Researcher: The target is an acyl carrier protein from Pseudomonadota, and the binder is a nanobody.

The target sequence is MSTTETLVRDFIATTFPSEDGSDHPADASLLEGGVIDSIGVLTLVTWIEEAFGFTVEDEDVLPENLDSIASIVAYIDRKQYEAGQAA

The starting nanobody is QVKLQQSGGGLVQPGGSLRLSCAASESIASFVPSGWYRQAPGNQRELVATIPRTGNIYYADSVKGRFTISRDNAKNTVYLQMNNLEPGDTAVYYCNLSRYVPDSDPEDYWGQGTQVTVSS

Here is the predicted structure of the unmutated complex.
């Protein structure tokens, strides 16, 4: 498990605790699984921007970027990589 | 292949300080995020601190205020300054660097581990 995934899982567990406390599969839908709702997506975006220091553009607020732990991790890692390239 | 060489561990009395180093054989500017983990005998490895390329540094609640992570890209080294050490900090400490690879699994690199022992 990558460090980014560890951080994302910690955030999800703390902010959207499940009733049974079980871990979520990395590729399972967070919306369909009831882990987050549309307001929860805004909370997630805010946390990403603060924790990783980049802006989540409106165009990036999409299921392929944000609807699973695997998608969120891949999105964060790509943006962190791109920030290094621009610097 | 990238190699991570750790140093700086050892035996210390409670209240003491140690500085762990993790030197990479290549530039670490492309490795994000960077972090330190620890594993005590019989326990799972736990995340201690991370430093992303941009954004906020993370610390586990158990070390907050006592440990400081930093990165020196010019020296290709990540550091963990550990102050006010307690017996509960006794563990093998591992550094981790991950490199994002477009359209592929990230490349995950681990240091060899450094024993830190805090004797009461």
């Amino acid at each position: 498990m990558s460090t980014t995934e560890t951080l994302v899982r910690d955030f999800i567990a703390t902010t959207f605790p499940s009733e049974d406390g079980s871990d979520h599969p990395a590729d399972a839908s967070l919306l369909e699984g009831g882990v987050i709702d549309s307001i929860g997506v805004l909370t997630l975006v805010t946390w990403i921007e603060e924790a990783f220091g980049f802006t989540v553009e409106d165009e990036d607020v999409l299921p392929e970027n944000l609807d699973s732990i695997a998608s969120i991790v891949a999105y964060i890692d790509r943006k962190q990589y791109e920030a290094g390239q621009a610097a | 292949q990238v190699k991570l060489q750790q140093s700086g561990g050892g035996l210390v009395q409670p209240g003491g300080s140690l500085r762990l180093s993790c030197a990479a054989s290549e530039s670490i500017a492309s490795f994000v995020p960077s972090g330190w983990y620890r594993q005590a005998p019989g326990n799972q490895r736990e995340l201690v601190a991370t430093i992303p390329r941009t954004g906020n540094i993370y610390y586990a609640d158990s070390v907050k205020g006592r440990f400081t992570i930093s990165r020196d890209n010019a020296k290709n080294t990540v550091y963990l300054q550990m102050n006010n050490l307690e017996p509960g900090d006794t563990a093998v400490y591992y550094c981790n660097l991950s490199r994002y690879v477009p359209d592929s699994d990230p490349e995950d690199y681990w240091g060899q581990g450094t024993q830190v022992t805090v004797s009461s």

Where on the target is the site?

Modeller: It is mostly helical, taking in target T3, T4 and L7 near the N-terminus, E50 to G53 at the end of a helix, and D77 to G84 near the C-terminus. Numbering is sequential along each chain, with no antibody scheme. All structures and outcomes here are computed, so they are plausible but untested predictions.

Researcher: The first mutant is P52Y/S98E/D103R. Binder P52, in CDR2, only grazes target A51, F52 and Q80, while S98 and D103, in CDR3, have no lasting contact. How does it compare with the start?

Modeller: It is predicted to bind far better and becomes the working design. The pose shifts. Y52 hydrogen-bonds to target T4 and lies against L7, F52 and Q80. E98 meets target S2 and hydrogen-bonds to the side chain and backbone of T3, while R103 makes no steady contact. The ring may fill a gap and the carboxylate suits the start of a helix, but the credit cannot be divided.

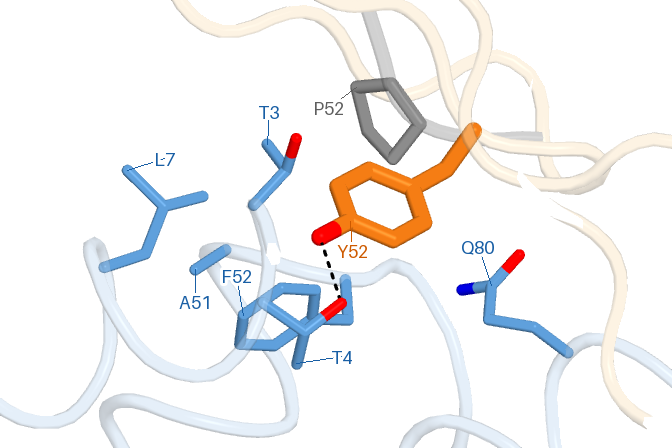
P52Y, with the old side chain gray, the new one orange, and target T4, L7, F52 and Q80 among the residues in blue. These views use one predicted model apiece and draw its polar contacts as dashes; the text counts only contacts that most of the models share.

Researcher: Binder Y52 now touches target T4, L7, F52 and Q80. Is binding better after Y52D, or not?

Modeller: Not. It is predicted to be far worse, with no reliable pose. A short, charged side chain is probably a poor partner for the nonpolar target L7 and F52.

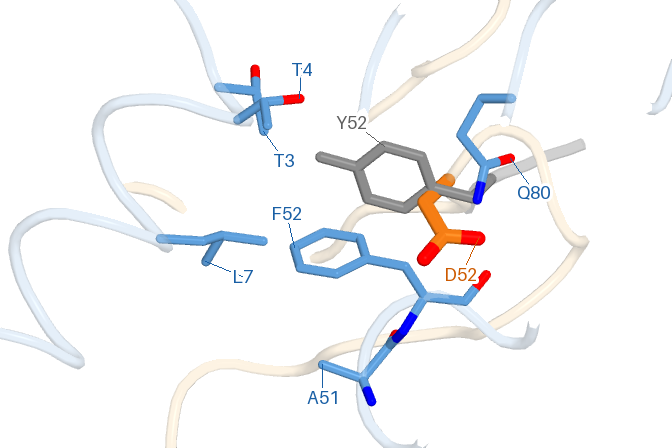
Y52D laid onto the earlier pose, near target T4, L7, F52 and Q80.

Researcher: How would Y52L, replacing the same ring and hydroxyl, change the interaction?

Modeller: It would weaken it greatly, by prediction. Leucine keeps only target F52, losing T4, L7 and Q80. Being nonpolar seems insufficient without the reach of tyrosine.

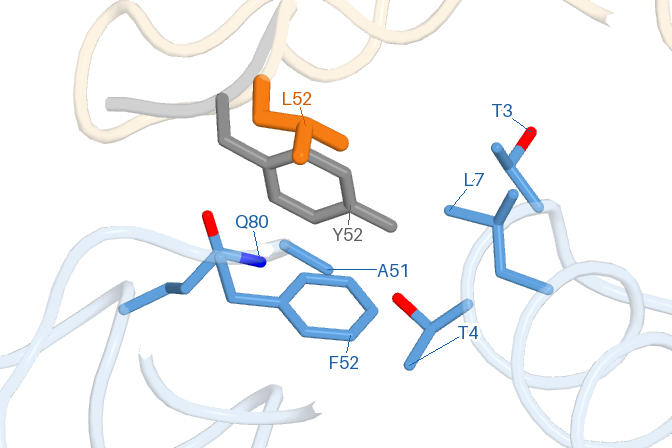
Y52L beside target T4, L7, F52 and Q80.

Researcher: Binder Y100, in CDR3, rests against target D77, R78 and Y81. Does Y100I reduce the hold?

Modeller: Yes, the predicted hold is reduced. Isoleucine keeps target D77 and Y81 but loses R78, and binder R53 and T54 lose hydrogen bonds to target Q80. The branched side chain may sit awkwardly enough to disturb CDR2.

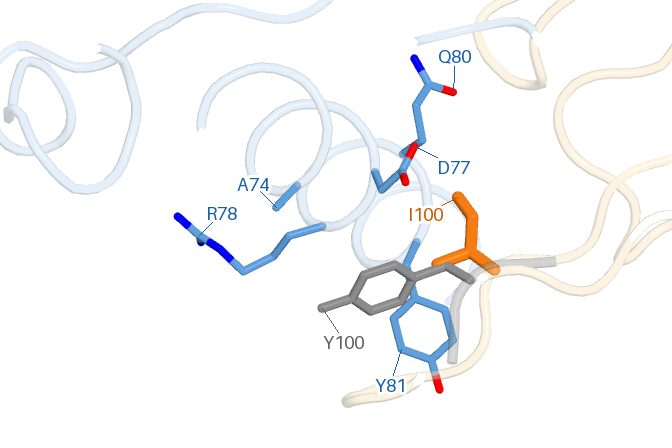
Y100I beside target D77, R78 and Y81.

Researcher: Binder Y58, in CDR2, lies on target L7. Is binding lower or higher after Y58D?

Modeller: Far lower in the prediction, and no pose is dependable. Aspartate likely takes the cover off that leucine and puts a charge beside it.

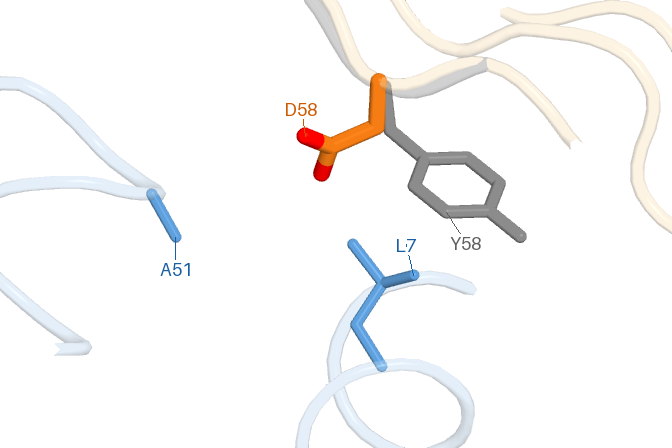
Y58D laid onto the earlier pose, near target L7 and A51.

Researcher: Binder R53, in CDR2, touches target G84 and has backbone-mediated hydrogen bonds with Q80 and Y81. How does R53F compare with the working design?

Modeller: It is expected to bind far worse, and the model cannot place it with confidence. A broad, rigid ring may not fit against this helix where flexible arginine does.

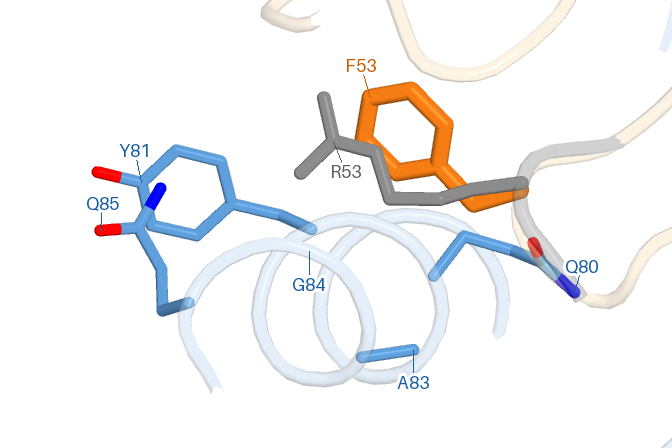
R53F laid onto the earlier pose, near target Q80, Y81 and G84.

Researcher: Binder P33, in CDR1, sits against target T3. Is binding better after P33G?

Modeller: Not better; it is predicted to be about the same, so P33 stays. Glycine makes no lasting contact, and binder E98 loses its bond to the target T3 backbone. Binder Y37 switches its hydrogen bonding from T3 to the backbone of target M1 and S2, which may compensate.

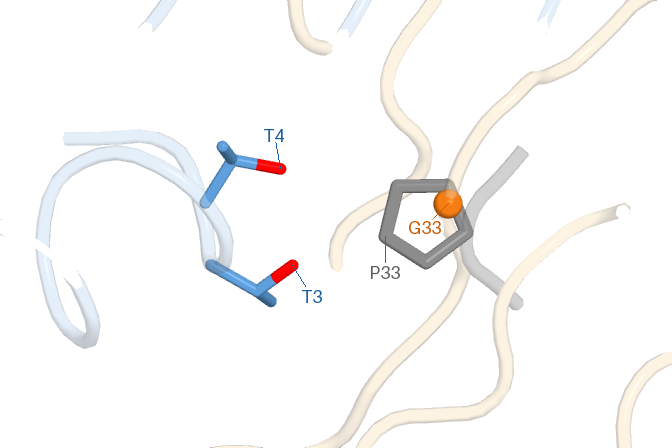
P33G beside target T3 and T4.

Researcher: Back to binder Y52, with its bond to target T4 and its packing against L7, F52 and Q80. What would Y52W do to the interaction?

Modeller: It would be expected to weaken it. Tryptophan keeps that packing and adds target T3, but the T4 bond goes, as do the contacts of binder V32 and T54 with target Q80. The loss is milder than with leucine or aspartate, suggesting that a ring does much of the work and tyrosine's hydroxyl or size does the rest.

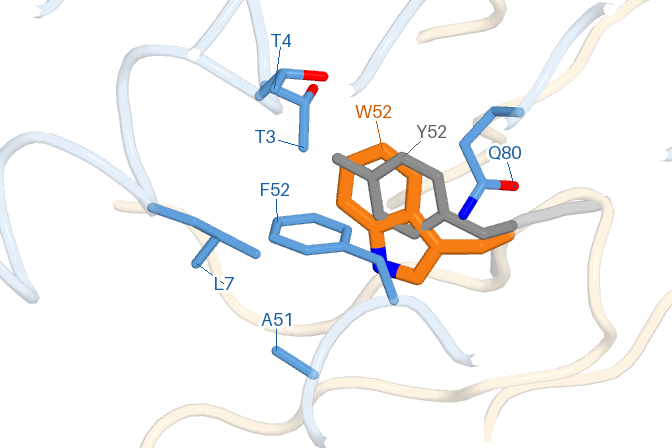
Y52W beside target T3, T4, L7, F52 and Q80.

Researcher: Binder V32, in CDR1, leans on target Q80. Does V32N loosen the hold?

Modeller: No, the modelled hold becomes firmer, and V32N joins the working design. Asparagine hydrogen-bonds to target Q80, although the backbone of binder R53 stops doing so. An amide probably suits this polar glutamine better than valine's methyl groups do.

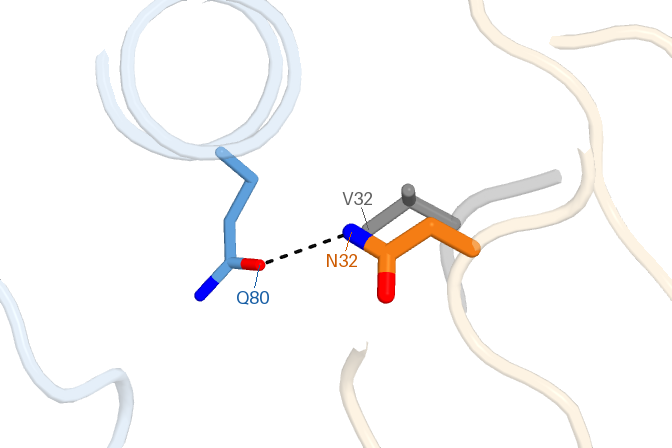
V32N beside target Q80.

Researcher: Next is Y52V/R53H/Y100L. Binder Y52 spans target T4, L7, F52 and Q80, R53 now touches only G84, and Y100 meets D77, R78 and Y81. Is binding lower or higher?

Modeller: Predicted binding is far lower. V52 reaches only target F52, H53 skims Q80, A83 and G84, and L100 touches D77, Q80 and Y81. Binder N32 also loses its bond to target Q80. The valine's contacts resemble those of Y52L, making it a suspect, but the mutations are not separated.

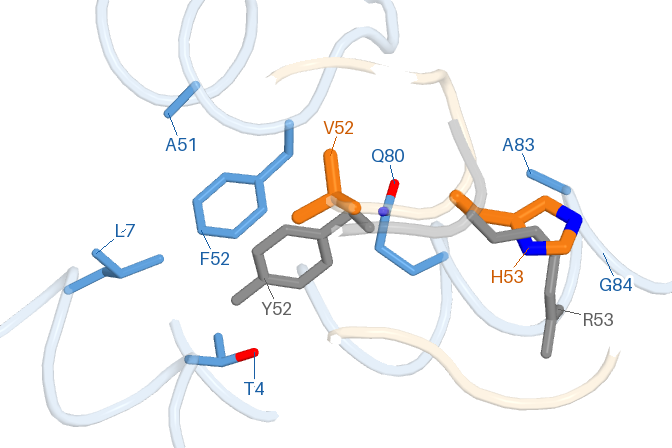
Y52V and R53H, with target T4, L7, F52, Q80 and G84.

Researcher: Y100S replaces the binder ring lying on target D77, R78 and Y81. How does that compare with the working design?

Modeller: It is predicted to bind comparably, and Y100 is kept. Serine only brushes target D77 and Y81, but binder V101 and P102 now meet Y81, perhaps making up the difference. The ring therefore looks dispensable, and the earlier cost of isoleucine may reflect its shape.

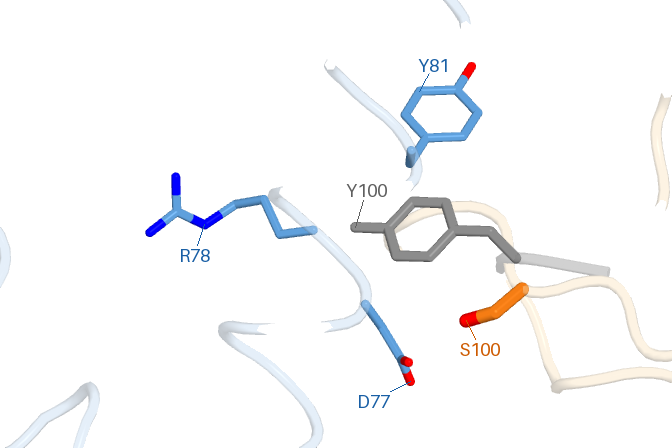
Y100S beside target D77, R78 and Y81.

Researcher: Now Y52E/T54V/Y100L. Binder Y52 and Y100 have the contacts just described, and T54, in CDR2, touches target G53 and hydrogen-bonds to Q80 and the F52 backbone. Is binding better?

Modeller: No, it is computed to be far worse, without a trustworthy pose. Glutamate brings a charge where aspartate fared badly, and valine lacks threonine's hydrogen-bonding hydroxyl. Either could contribute, as could the leucine.

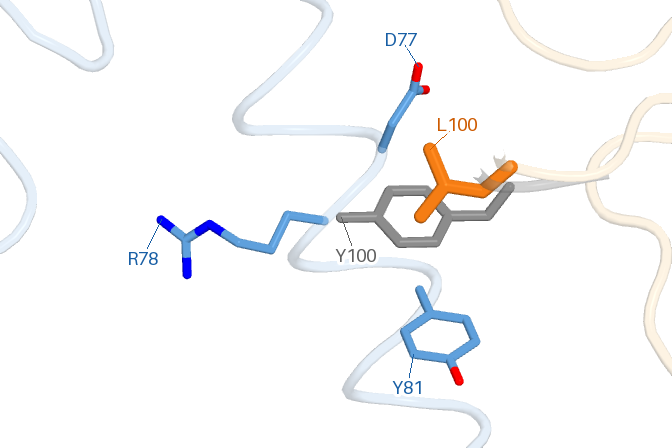
Y100L laid onto the earlier pose, near target D77, R78 and Y81.

Researcher: How would R53I change the interaction, given that binder R53 touches just target G84?

Modeller: It would strengthen it, in the prediction, and R53I enters the working design. Isoleucine only grazes target Q80, A83 and G84, while binder P102 gains target Y81 and binder P106 loses target S2. These contacts don't clearly explain the gain. A compact nonpolar side chain may simply fit where phenylalanine's ring does not.

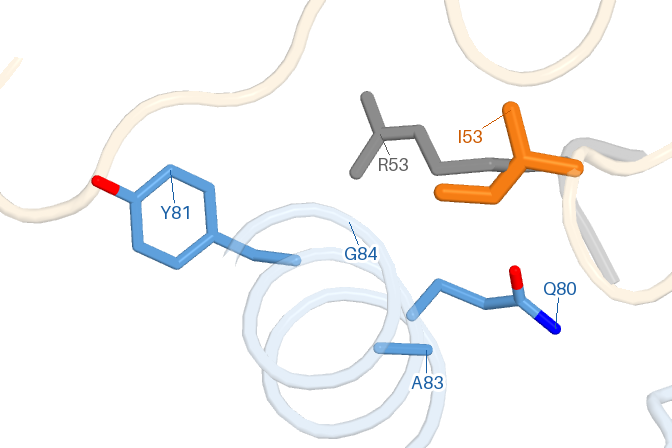
R53I beside target Q80, A83 and G84.

Researcher: Consider T54S/Y58H/P102V. Binder T54 bonds to the target F52 backbone and touches G53, Y58 covers target L7, and P102, in CDR3, meets target Y81. Is the hold reduced?

Modeller: Yes, the predicted hold is greatly reduced, and no convincing pose emerges. Serine keeps a hydroxyl, but histidine is smaller and more polar than tyrosine, and losing proline may loosen CDR3. No single mutation can be blamed.

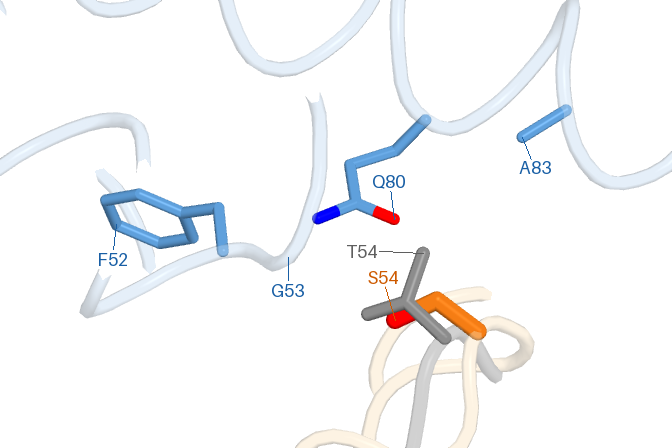
T54S, with target F52, G53 and Q80.

Researcher: In P33I/I53A/T54R, the old binder residues touch target T3, skim Q80, A83 and G84, and bond to the F52 backbone, respectively. Is binding lower or higher?

Modeller: Far lower, as modelled, and the placement is uncertain. Arginine may be too long to replace threonine's close backbone bond, though the other mutations could matter as much.

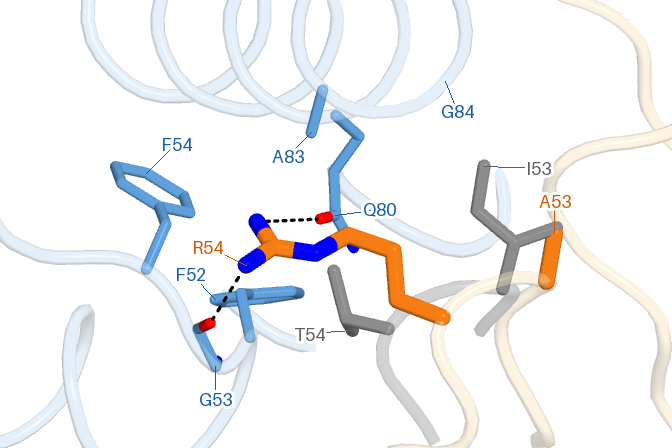
T54R and I53A, with target F52, G53, Q80, A83 and G84.

Researcher: Y58N changes the binder tyrosine resting on target L7. How does it compare with the working design?

Modeller: It is predicted to bind far worse. Asparagine still touches target L7 and adds a hydrogen bond to the A51 backbone, while binder E98 loses its contact with target S2. Since neutral asparagine fares badly too, aspartate's charge is probably not the whole story. The broad ring itself seems to matter.

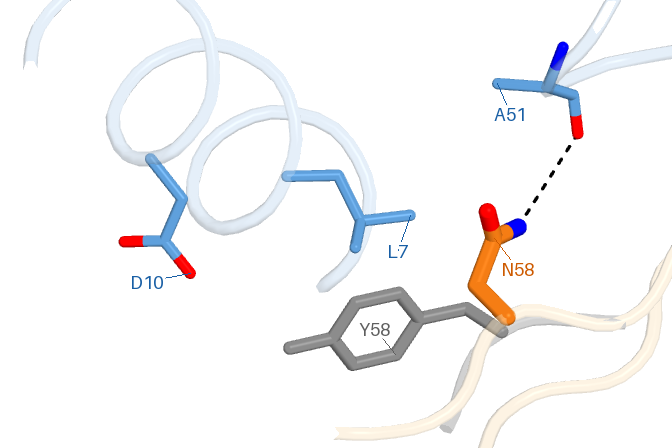
Y58N beside target L7, D10 and A51.

Researcher: Take P33E/I53R/P102T. Binder P33 touches target T3, I53 grazes target Q80, A83 and G84, and P102 meets target Y81. Is binding better, or not?

Modeller: Not. The prediction is far worse, with no secure pose. The mutant undoes the favorable R53I and removes prolines that may shape CDR1 and CDR3, but their shares are unknown.

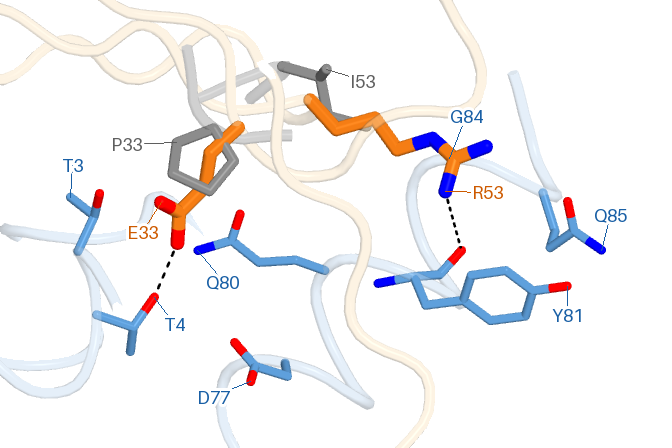
P33E and I53R, with target T3, T4, Q80, Y81 and G84.

Researcher: Which design is best overall?

Modeller: It is V32N/P52Y/R53I/S98E/D103R, predicted to bind far better than the start, with a confidently modelled interface.

Its sequence is QVKLQQSGGGLVQPGGSLRLSCAASESIASFNPSGWYRQAPGNQRELVATIYITGNIYYADSVKGRFTISRDNAKNTVYLQMNNLEPGDTAVYYCNLERYVPRSDPEDYWGQGTQVTVSS

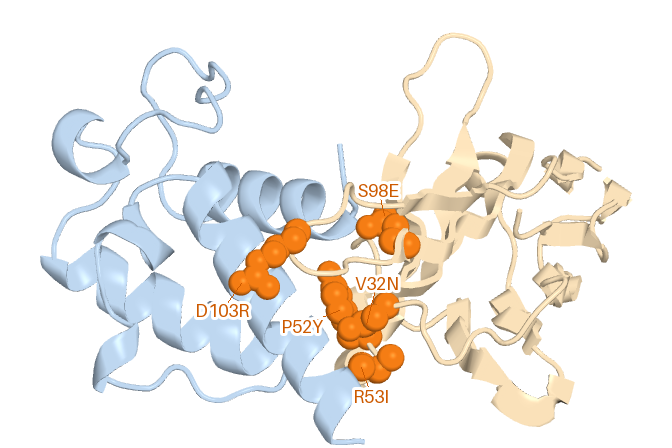
The whole final complex, with the target pale blue, the binder pale orange, and side chains that differ from the start as orange spheres.

Researcher: So what does this target want from a binder?

Modeller: The predictions favor tyrosine at binder 52, covering target L7, F52 and Q80 while bonding to T4, and another at binder 58, lying on L7. Around them, they favor asparagine at binder 32 for target Q80, and isoleucine over arginine or phenylalanine at binder 53.

The best design also has binder Y37 and E98 hydrogen-bonding to target T3, and binder T54 and N56 bonding to the target backbone between E50 and G53, though none is tested alone. Binder 33 tolerates glycine, and binder 100 tolerates serine but does worse with isoleucine. Above all, the predictions argue against acidic or aliphatic side chains at binder 52 and small polar ones at binder 58.